# Designing an antibody Fv against RssC

Our target is the sigma S-regulator RssC from the Klebsiella/Raoultella group.

Target sequence: MKWTVLNTIICPHSGVAFSSICGLRFLKFIVWYEADILLIPGESMKLYSSKVLINNKYHFFKVYNIATYSDTQWESLRERPSCPS

Starting Fv, numbered sequentially along each chain: VH: QVQLVQSGAEVKKPGSSVKVSCKASGGTFSYYAISWVRQAPGQGLEWMGWIIASSGRTNYAQKFQGRVIITADESSNTAYMELNSLKSEDTAVYYCAKEGAVSSGKWIELFRFYFDIWGQGTMVTVSS VL: DIVLTQTPLSLPVSLGDQASISCRSSQSLLDGDGNSWLHWYLQKPGQSPKLLIYKGSALASGVPDRFSGSGSGTDFTLKISRVEAEDLGVYFCSQGLKVDSLTFGAGTKLELK

Folding the sequences together gives this model.
């Protein structure tokens, strides 16, 4: 399934990022992940269990969590981003 | 504030290669995309590609695919652009530019590409 | 590729004049959230471009409020309410919607009559 990255926030002291992503029929999720494979707003990708396909290249992709998107949850992360140590 | 400082001007012969450096000072670019944009004398701006320094992931404009190599070294805060098989029409000023973002000191929010900080430019002249 | 067409290519002004520069995109620059990914830069002679406006209307840090951006989708306008000497140079629009094929307009030269 193909996803488009909408927004990305990075916690630089922990190296954790979270992105909102949109798929078919406007399904939206928030993905928490290790920021070494940083997802750029506007990019298209395919997600697999341990990797992401971007521009026909696979990248290791460490996901900590995936949640259904809500405006409330996104704004909470923006105000107090979760930064695990 | 972050500054981008580029390597000095170069004069090259057709068929050769050039590698231009772009060093960030006053901050890091590990979590930003760095683009390379060129401008021929008296002409407009032409995007060549970008890199994300933390992963080494790149995207190249179709026109330059196969001739351009963009790399980064996180430890030195330096991005590089190498252009191969130079021709006279490659004579231009080459800029590096940083993707715009909002920073609060605790987090960084990325947006779709606009360039908030530009290097000073590197003139590359290709002549026989 | 998205083509950005700027008009006029040259705009002679007197200091204190109002100035208006147009950028038209061959495709809508609107995303699903209502943001238009059109940006404006000023390049003074011998200098690098500097960001003036991003996302159609947001002023970059340190840019005076005599600059304003408007428009959505395909048609965008940059206005200067009162031109000052430091505003002279070439204005470029750019689009950031297609992240694998970023493009710029050809430029509009703002110059003294």
């Amino acid at each position: 399934m193909k996803w488009t990255v909408l927004n990305t926030i990075i916690c630089p002291h922990s190296g954790v990022a979270f992105s909102s992503i949109c798929g078919l029929r406007f399904l939206k999720f928030i993905v928490w992940y290790e920021a070494d494979i940083l997802l750029i707003p506007g990019e298209s990708m395919k997600l697999y269990s341990s990797k992401v396909l971007i521009n026909n290249k696979y990248h290791f992709f460490k996901v900590y969590n995936i949640a259904t998107y809500s405006d409330t949850q996104w704004e909470s992360l923006r105000e107090r981003p979760s930064c695990p140590s | 504030q972050v500054q981008l400082v580029q390597s000095g001007a170069e004069v090259k012969k057709p068929g050769s290669s050039v590698k231009v450096s772009c060093k960030a000072s006053g901050g890091t670019f590990s979590y930003y995309a760095i683009s390379w944009v060129r401008q021929a004398p008296g002409q407009g701006l032409e995007w060549m590609g970008w890199i994300i320094a933390s992963s080494g992931r790149t995207n190249y404009a179709q026109k330059f695919q196969g001739r351009v190599i963009i790399t980064a070294d996180e430890s030195s805060n330096t991005a590089y652009m190498e252009l191969n098989s130079l021709k006279s029409e490659d004579t231009a000023v080459y800029y590096c530019a940083k993707e715009g973002a909002v920073s609060s000191g605790k987090w960084i929010e990325l947006f779709r590409f606009y360039f908030d900080i530009w290097g000073q430019g590197t003139m590359v002249t290709v002549s026989s | 590729d998205i083509v950005l067409t700027q008009t006029p290519l040259s705009l002679p002004v007197s200091l204190g004049d109002q100035a208006s520069i147009s950028c038209r995109s061959s495709q809508s620059l609107l995303d699903g959230d209502g943001n238009s990914w059109l940006h404006w830069y000023l390049q003074k002679p011998g200098q690098s471009p500097k960001l003036l406006i991003y996302k159609g209307s947001a002023l970059a840090s340190g840019v005076p409020d005599r600059f304003s951006g408007s428009g959505s989708g395909t048609d965008f306008t940059l206005k200067i309410s009162r031109v000052e000497a430091e505003d002279l140079g070439v204005y470029f629009c750019s689009q950031g919607l297609k992240v694998d094929s970023l493009t710029f307009g050809a430029g509009t030269k703002l110059e003294l009559k």

None of these antibodies has been made or assayed, so every structure and outcome is a prediction.

## CDR-H3 along the target strand

We begin with heavy-chain I108W and R112Q. Predicted binding is far weaker than for the starting design, which remains our parent. There, I108 makes a backbone hydrogen bond with target I10 and rests against I10 and P12, while R112 lies over target P41 and G42. The variant cannot be placed reliably, so its contacts are unknown. Tryptophan may be too bulky here, but we cannot separate the two mutations.

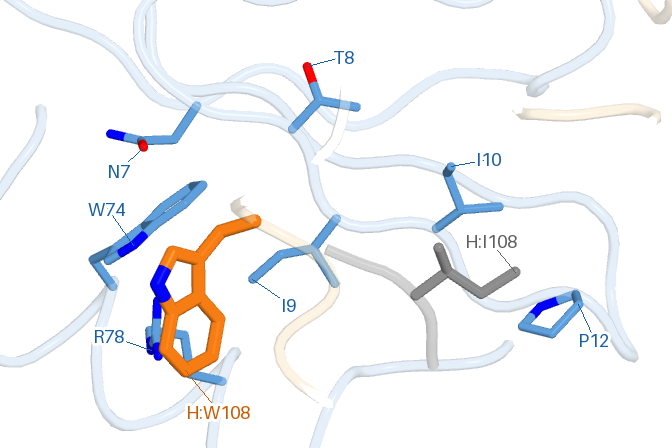
Heavy-chain I108W is overlaid on the parent's pose near target I10 and P12, with the old side chain gray, the new one orange and target residues blue. Dashes in these pictures mark polar contacts in a single prediction; the discussion ignores those that don't recur across predictions.

The next step combines heavy-chain S54D and E109L with light-chain D33N, and it is far inferior by the score. Leucine at 109 contacts target N7 and I9 but cannot keep glutamate's salt bridge to R78, and its CDR-H3 neighbors lose some packing on target I10 and P41. Heavy-chain D54 only grazes the target. Light-chain N33 gains a hydrogen bond to target K28, and CDR-H2 adds packing, apparently without making up the loss.

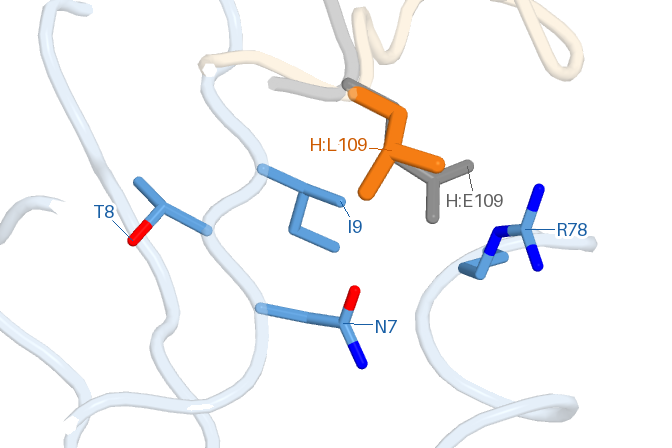
Heavy-chain E109L is shown with target N7, I9 and R78.

## CDR-H2 and CDR-H3 around the target's loops

Now take heavy-chain S55N and R57Y. Predicted binding becomes much weaker. In the parent, S55 skims target D36 and I37, while R57 hydrogen-bonds to the backbone of target L38, pairs with E43 and leans on H59. The variant has no dependable placement, but tyrosine cannot supply arginine's positive charge, so the salt bridge is a plausible casualty.

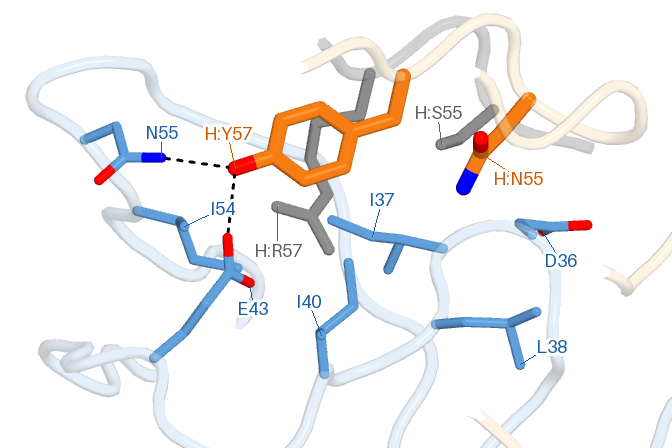
Heavy-chain R57Y and S55N appear beside target I37, L38 and E43.

With heavy-chain V102S and R112L, the design is again far inferior by the score. V102 has no lasting target contact in the parent, whereas R112 covers target P41 and G42. Both mutations change the polarity of CDR-H3, but without a trustworthy model of the complex, the cause stays open.

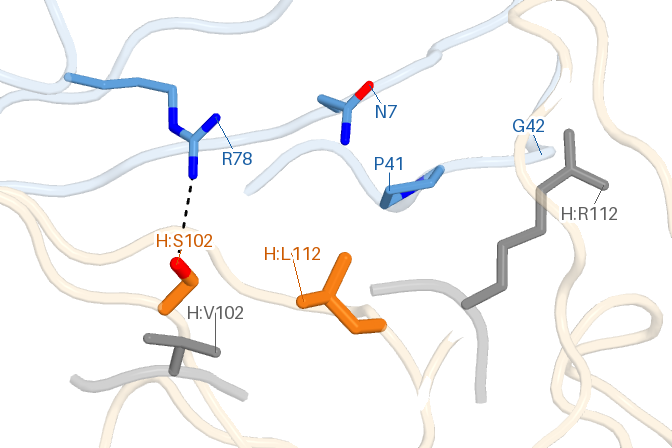
Heavy-chain R112L and V102S are drawn with target N7, P41, G42 and R78.

Heavy-chain Y32H, S55D and K106S together give weaker predicted binding. Position 55 goes from a glancing touch to packing against target I37 and hydrogen-bonding to the L38 backbone. Position 32 stays out of contact, and 106 stays peripheral. Elsewhere, heavy-chain W107 reaches target P84, and light-chain V99 loses target E43. These mixed changes do not explain the decline.

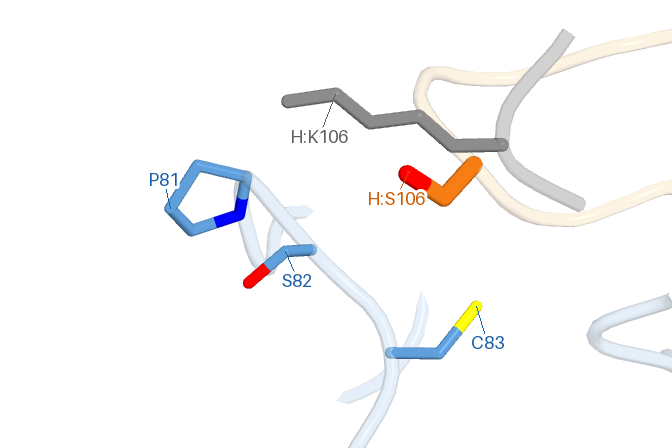
Heavy-chain K106S is shown near target P81, S82 and C83.

What about heavy-chain S55N, E109D and L110V? This combination is inferior by the score. N55 has no stable contact, and the shorter D109 keeps the salt bridge to target R78 but no longer reaches I9. V110 retains the backbone hydrogen bond and packing with target T8, yet gives up leucine's contacts with I10, L38 and P41. Backbone pairing, it seems, needs support from side chains with enough reach.

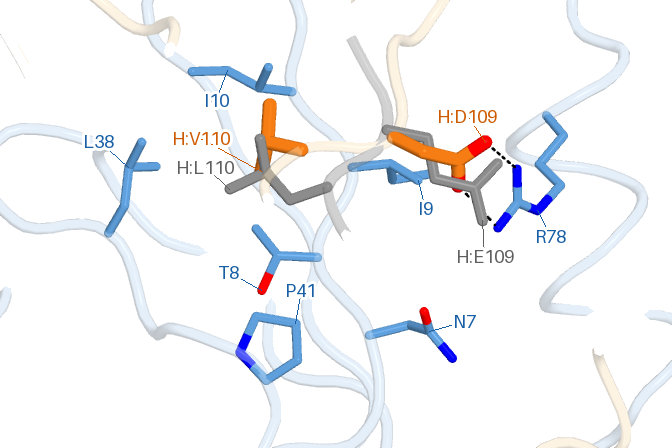
Heavy-chain L110V and E109D appear with target T8, I9, L38, P41 and R78.

We move to heavy-chain S55R with F111Y, where predicted binding is far weaker. The original residues sit at the margins, S55 near target D36 and I37, and F111 near target P41. Larger replacements might crowd those edges, though the variant's position is too uncertain to tell. Our parent is still the starting design.

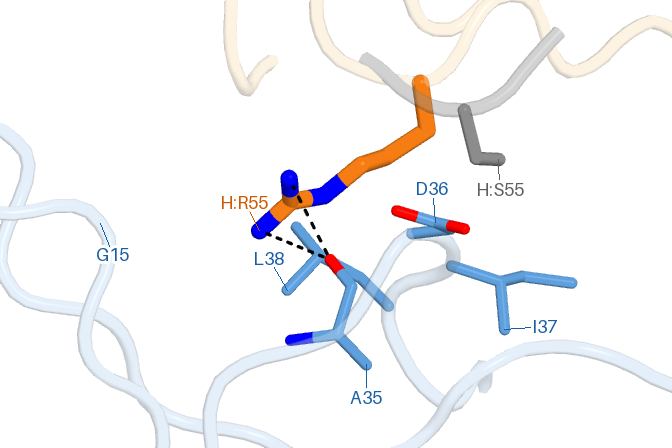
Heavy-chain S55R is drawn beside target D36, I37 and L38.

Next come heavy-chain A33P and F111T. The pair is superior by the score, and both mutations enter the parent. Where alanine made no consistent contact, P33 in CDR-H1 now sits against target I40. T111, like the phenylalanine before it, only brushes target P41. Proline's nonpolar ring suits an isoleucine partner and may also stiffen the loop, but the gain belongs to the pair.

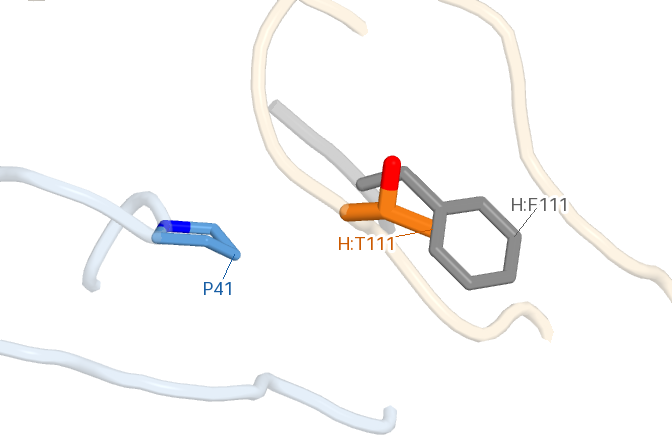
Heavy-chain F111T is shown next to target P41.

## The target strand between CDR-H3 and the light chain

On this new parent, heavy-chain T58I and I108Y make predicted binding weaker. I58 picks up only a faint contact with target N55. Y108 preserves the backbone bond to target I10 and the contact with P12, but loses isoleucine's packing against I10. A branched aliphatic side chain may fit that surface better than a flat ring.

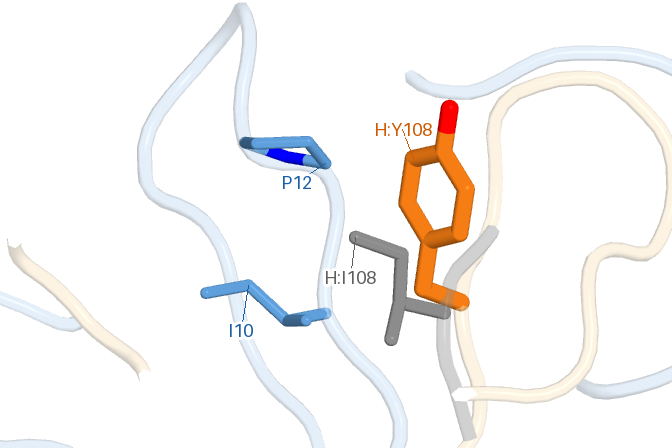
Heavy-chain I108Y appears with target I10 and P12.

Pairing heavy-chain L110T with light-chain D33Q leaves the design far inferior by the score. T110 keeps the backbone bond to target T8 and the contact with L38, but loses packing on T8 and P41. Light-chain D33, which in this parent hydrogen-bonds to target N7 and forms a salt bridge with K28, becomes a glutamine that simply rests on target L6. Either change could matter, though threonine shares valine's short, branched shape and its failure to reach P41.

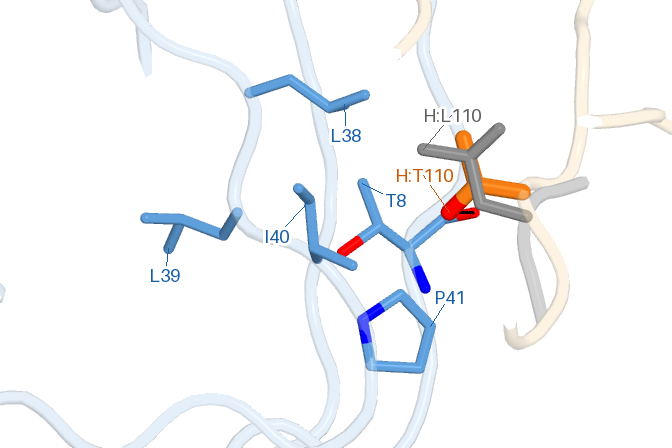
Heavy-chain L110T is drawn with target T8, L38 and P41.

Consider heavy-chain E99N and W107M with light-chain D33N. Predicted binding is stronger, and we carry all three forward. W107 contacted target I9, I10, C11, F18 and C83 and hydrogen-bonded to the R80 backbone. Methionine keeps I9 and C83 and adds R78, while heavy-chain L110 regains target I10. Light-chain N33 loses aspartate's polar bonds, and heavy-chain position 99 remains off the target.

The contacts alone do not account for this gain. Flexible methionine may fit more easily, or removing acidic groups may lower the cost of shedding water.

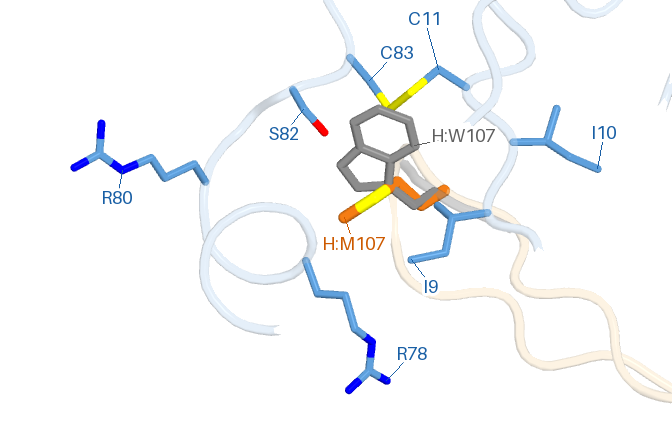
Heavy-chain W107M is shown among target I9, I10, R78 and C83.

## The light chain and the loop around target P41

Light-chain W37R and K98R, taken together, are inferior by the score. Neither position holds a steady target contact before or after, and light-chain N33 actually gains packing on target L6 and a hydrogen bond to N7. The interface offers no clear explanation, and we keep the parent.

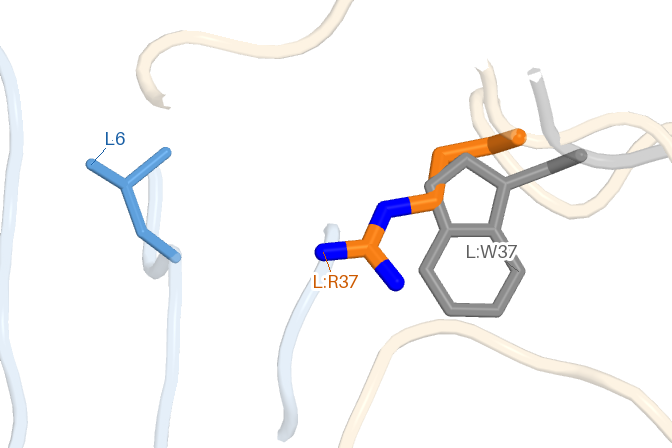
Light-chain W37R appears with target L6.

The following step brings heavy-chain L110F and R112A. It is superior by the score and becomes the parent. F110 keeps the backbone bond to target T8 and the packing on P41, while giving up leucine's packing on T8, I10 and L38. A112 largely withdraws from target P41 and G42, and light-chain W37 now meets P41. Hydrogen bonds also appear from heavy-chain E109 to target W74 and from light-chain N33 to target N7.

Aromatic rings often stack well on proline, and trimming the arginine may give them room, although neither mutation is tried alone.

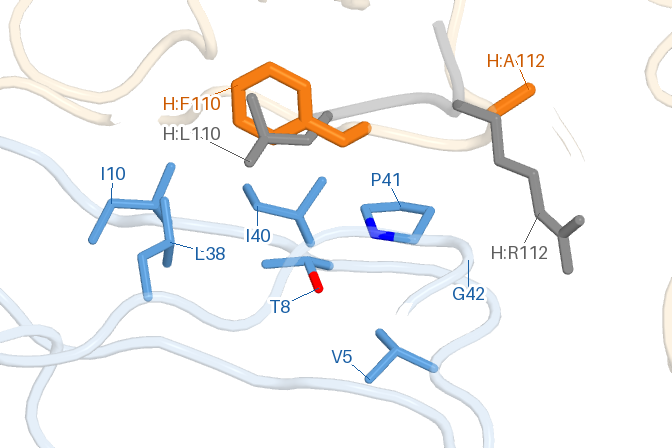
Heavy-chain L110F and R112A are drawn with target T8, I10, P41 and G42.

## The rim near target P12

Heavy-chain K106G with light-chain A58T leaves predicted binding essentially unchanged. Lysine and glycine both only skim the target around P12 and C83, and light-chain position 58 makes no regular contact either way. That fits with both being peripheral, and neither mutation is kept.

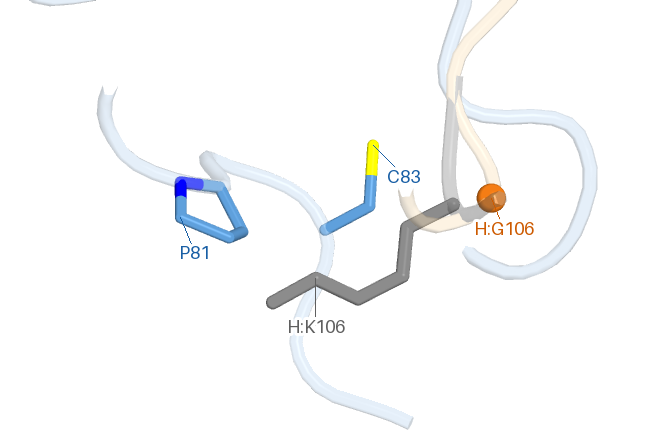
Heavy-chain K106G is shown near target P81 and C83.

For heavy-chain Y31R, N59I and F113W, predicted binding is much weaker. Y31 spans target I10, P12 and L38, whereas arginine retains only I10. Position 59 still grazes target N55, and 113 still meets target I40. Heavy-chain W50 also loses target E43, and heavy-chain E109 its bond to target W74. Putting a charge on a nonpolar patch is a likely contributor.

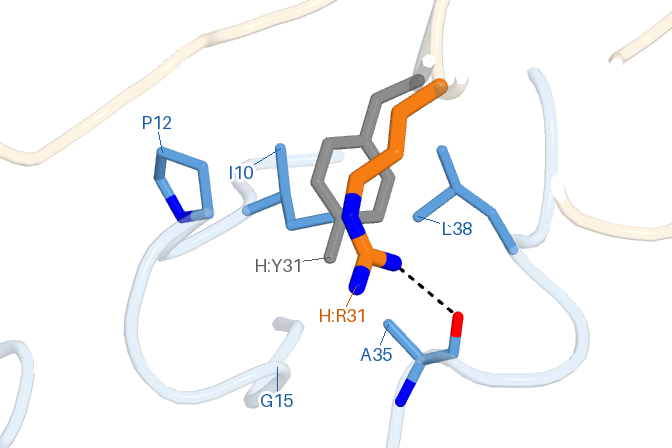
Heavy-chain Y31R appears beside target I10, P12 and L38.

## Side chains along the target strand

Now we combine heavy-chain I108S with light-chain N33Y. The result is far inferior by the score. S108 keeps the backbone bond but loses the packing on target I10 and P12. Light-chain Y33 stays on target L6 and trades hydrogen bonds with target N7 and K28 for one with S20, plus packing on K28 and Y69. The new contacts apparently cannot replace what is lost along the strand.

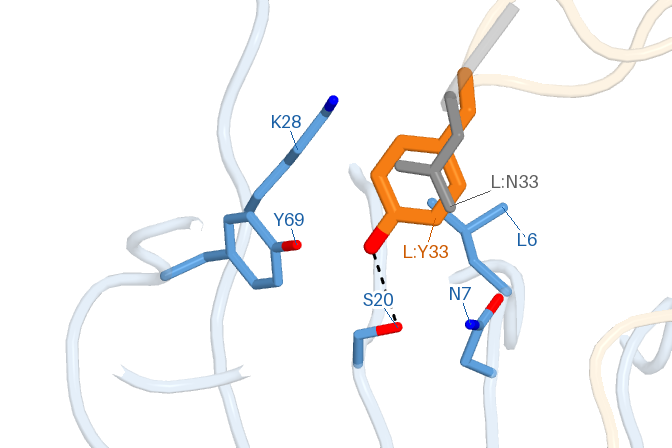
Light-chain N33Y is drawn with target L6, N7, S20, K28 and Y69.

Heavy-chain E109I with light-chain W37R and K98R comes out about level by the score, so the parent stays. I109 gives up hydrogen bonds to target N7 and W74 and the R78 salt bridge, but packs against I9 and R78. Light-chain R37 leaves target P41 and G42 to bond with the L6 backbone, and R98 just brushes G42. New packing elsewhere on target I10 and I40 may compensate, so the salt bridge looks replaceable in this setting.

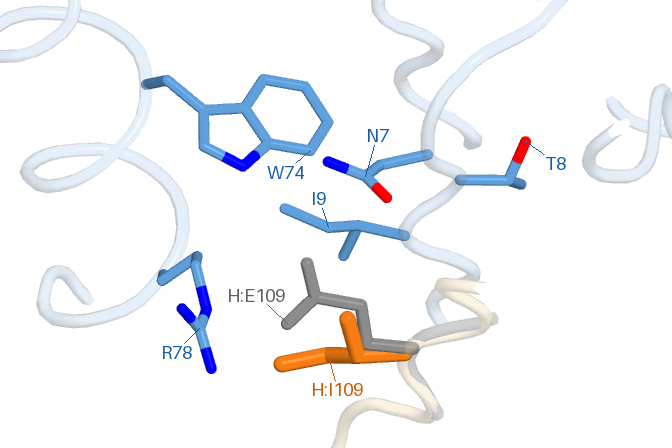
Heavy-chain E109I is shown with target N7, I9, W74 and R78.

## The whole interface

The best design carries heavy-chain A33P, E99N, W107M, L110F, F111T and R112A, with light-chain D33N. Its predicted binding is far stronger than the starting design's, and its interface is modelled with confidence.

Best design: VH: QVQLVQSGAEVKKPGSSVKVSCKASGGTFSYYPISWVRQAPGQGLEWMGWIIASSGRTNYAQKFQGRVIITADESSNTAYMELNSLKSEDTAVYYCAKNGAVSSGKMIEFTAFYFDIWGQGTMVTVSS VL: DIVLTQTPLSLPVSLGDQASISCRSSQSLLDGNGNSWLHWYLQKPGQSPKLLIYKGSALASGVPDRFSGSGSGTDFTLKISRVEAEDLGVYFCSQGLKVDSLTFGAGTKLELK

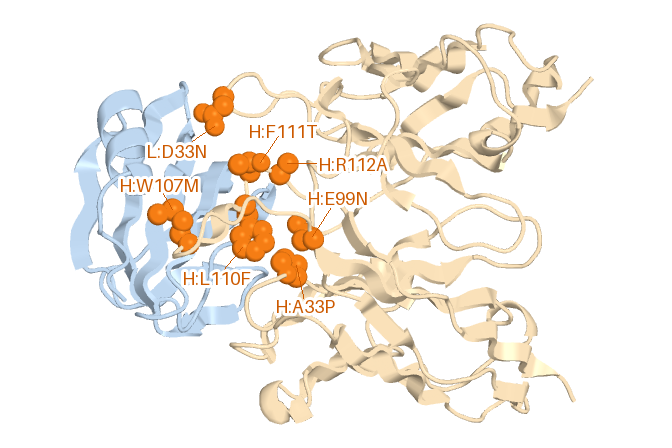
The final complex shows the target in pale blue, the binder in pale orange and the side chains changed from the start as orange spheres.

So what does this target want? The predictions favor a CDR-H3 that pairs its backbone with target I10 and T8 through heavy-chain positions 108 and 110. They prefer isoleucine at 108, covering target I10 and P12, and a sizable hydrophobic residue at 110 that reaches target P41, best of all phenylalanine alongside alanine at 112. Between them, glutamate at 109 suits target N7, W74 and R78, though isoleucine is tolerated in one combination. Methionine at 107 extends the packing to target R78 and C83.

Around that core, the favored design lays heavy-chain Y31 across target I10, P12 and L38, and surrounds target I40 with nonpolar heavy-chain P33, I52 and F113. Heavy-chain R57 supplies a positive partner for target E43. Light-chain N33 offers a compact amide to target N7 and K28, while light-chain W37 and V99 cover target P41 through E43.

The predictions lean against aromatic or tiny residues at heavy-chain 108, short branched ones at 110, and replacing heavy-chain Y31 or R57. Every variant altering heavy-chain S55 or enlarging light-chain position 33 also falls behind. Because the mutations always come in groups, each of these preferences is an inference from combinations.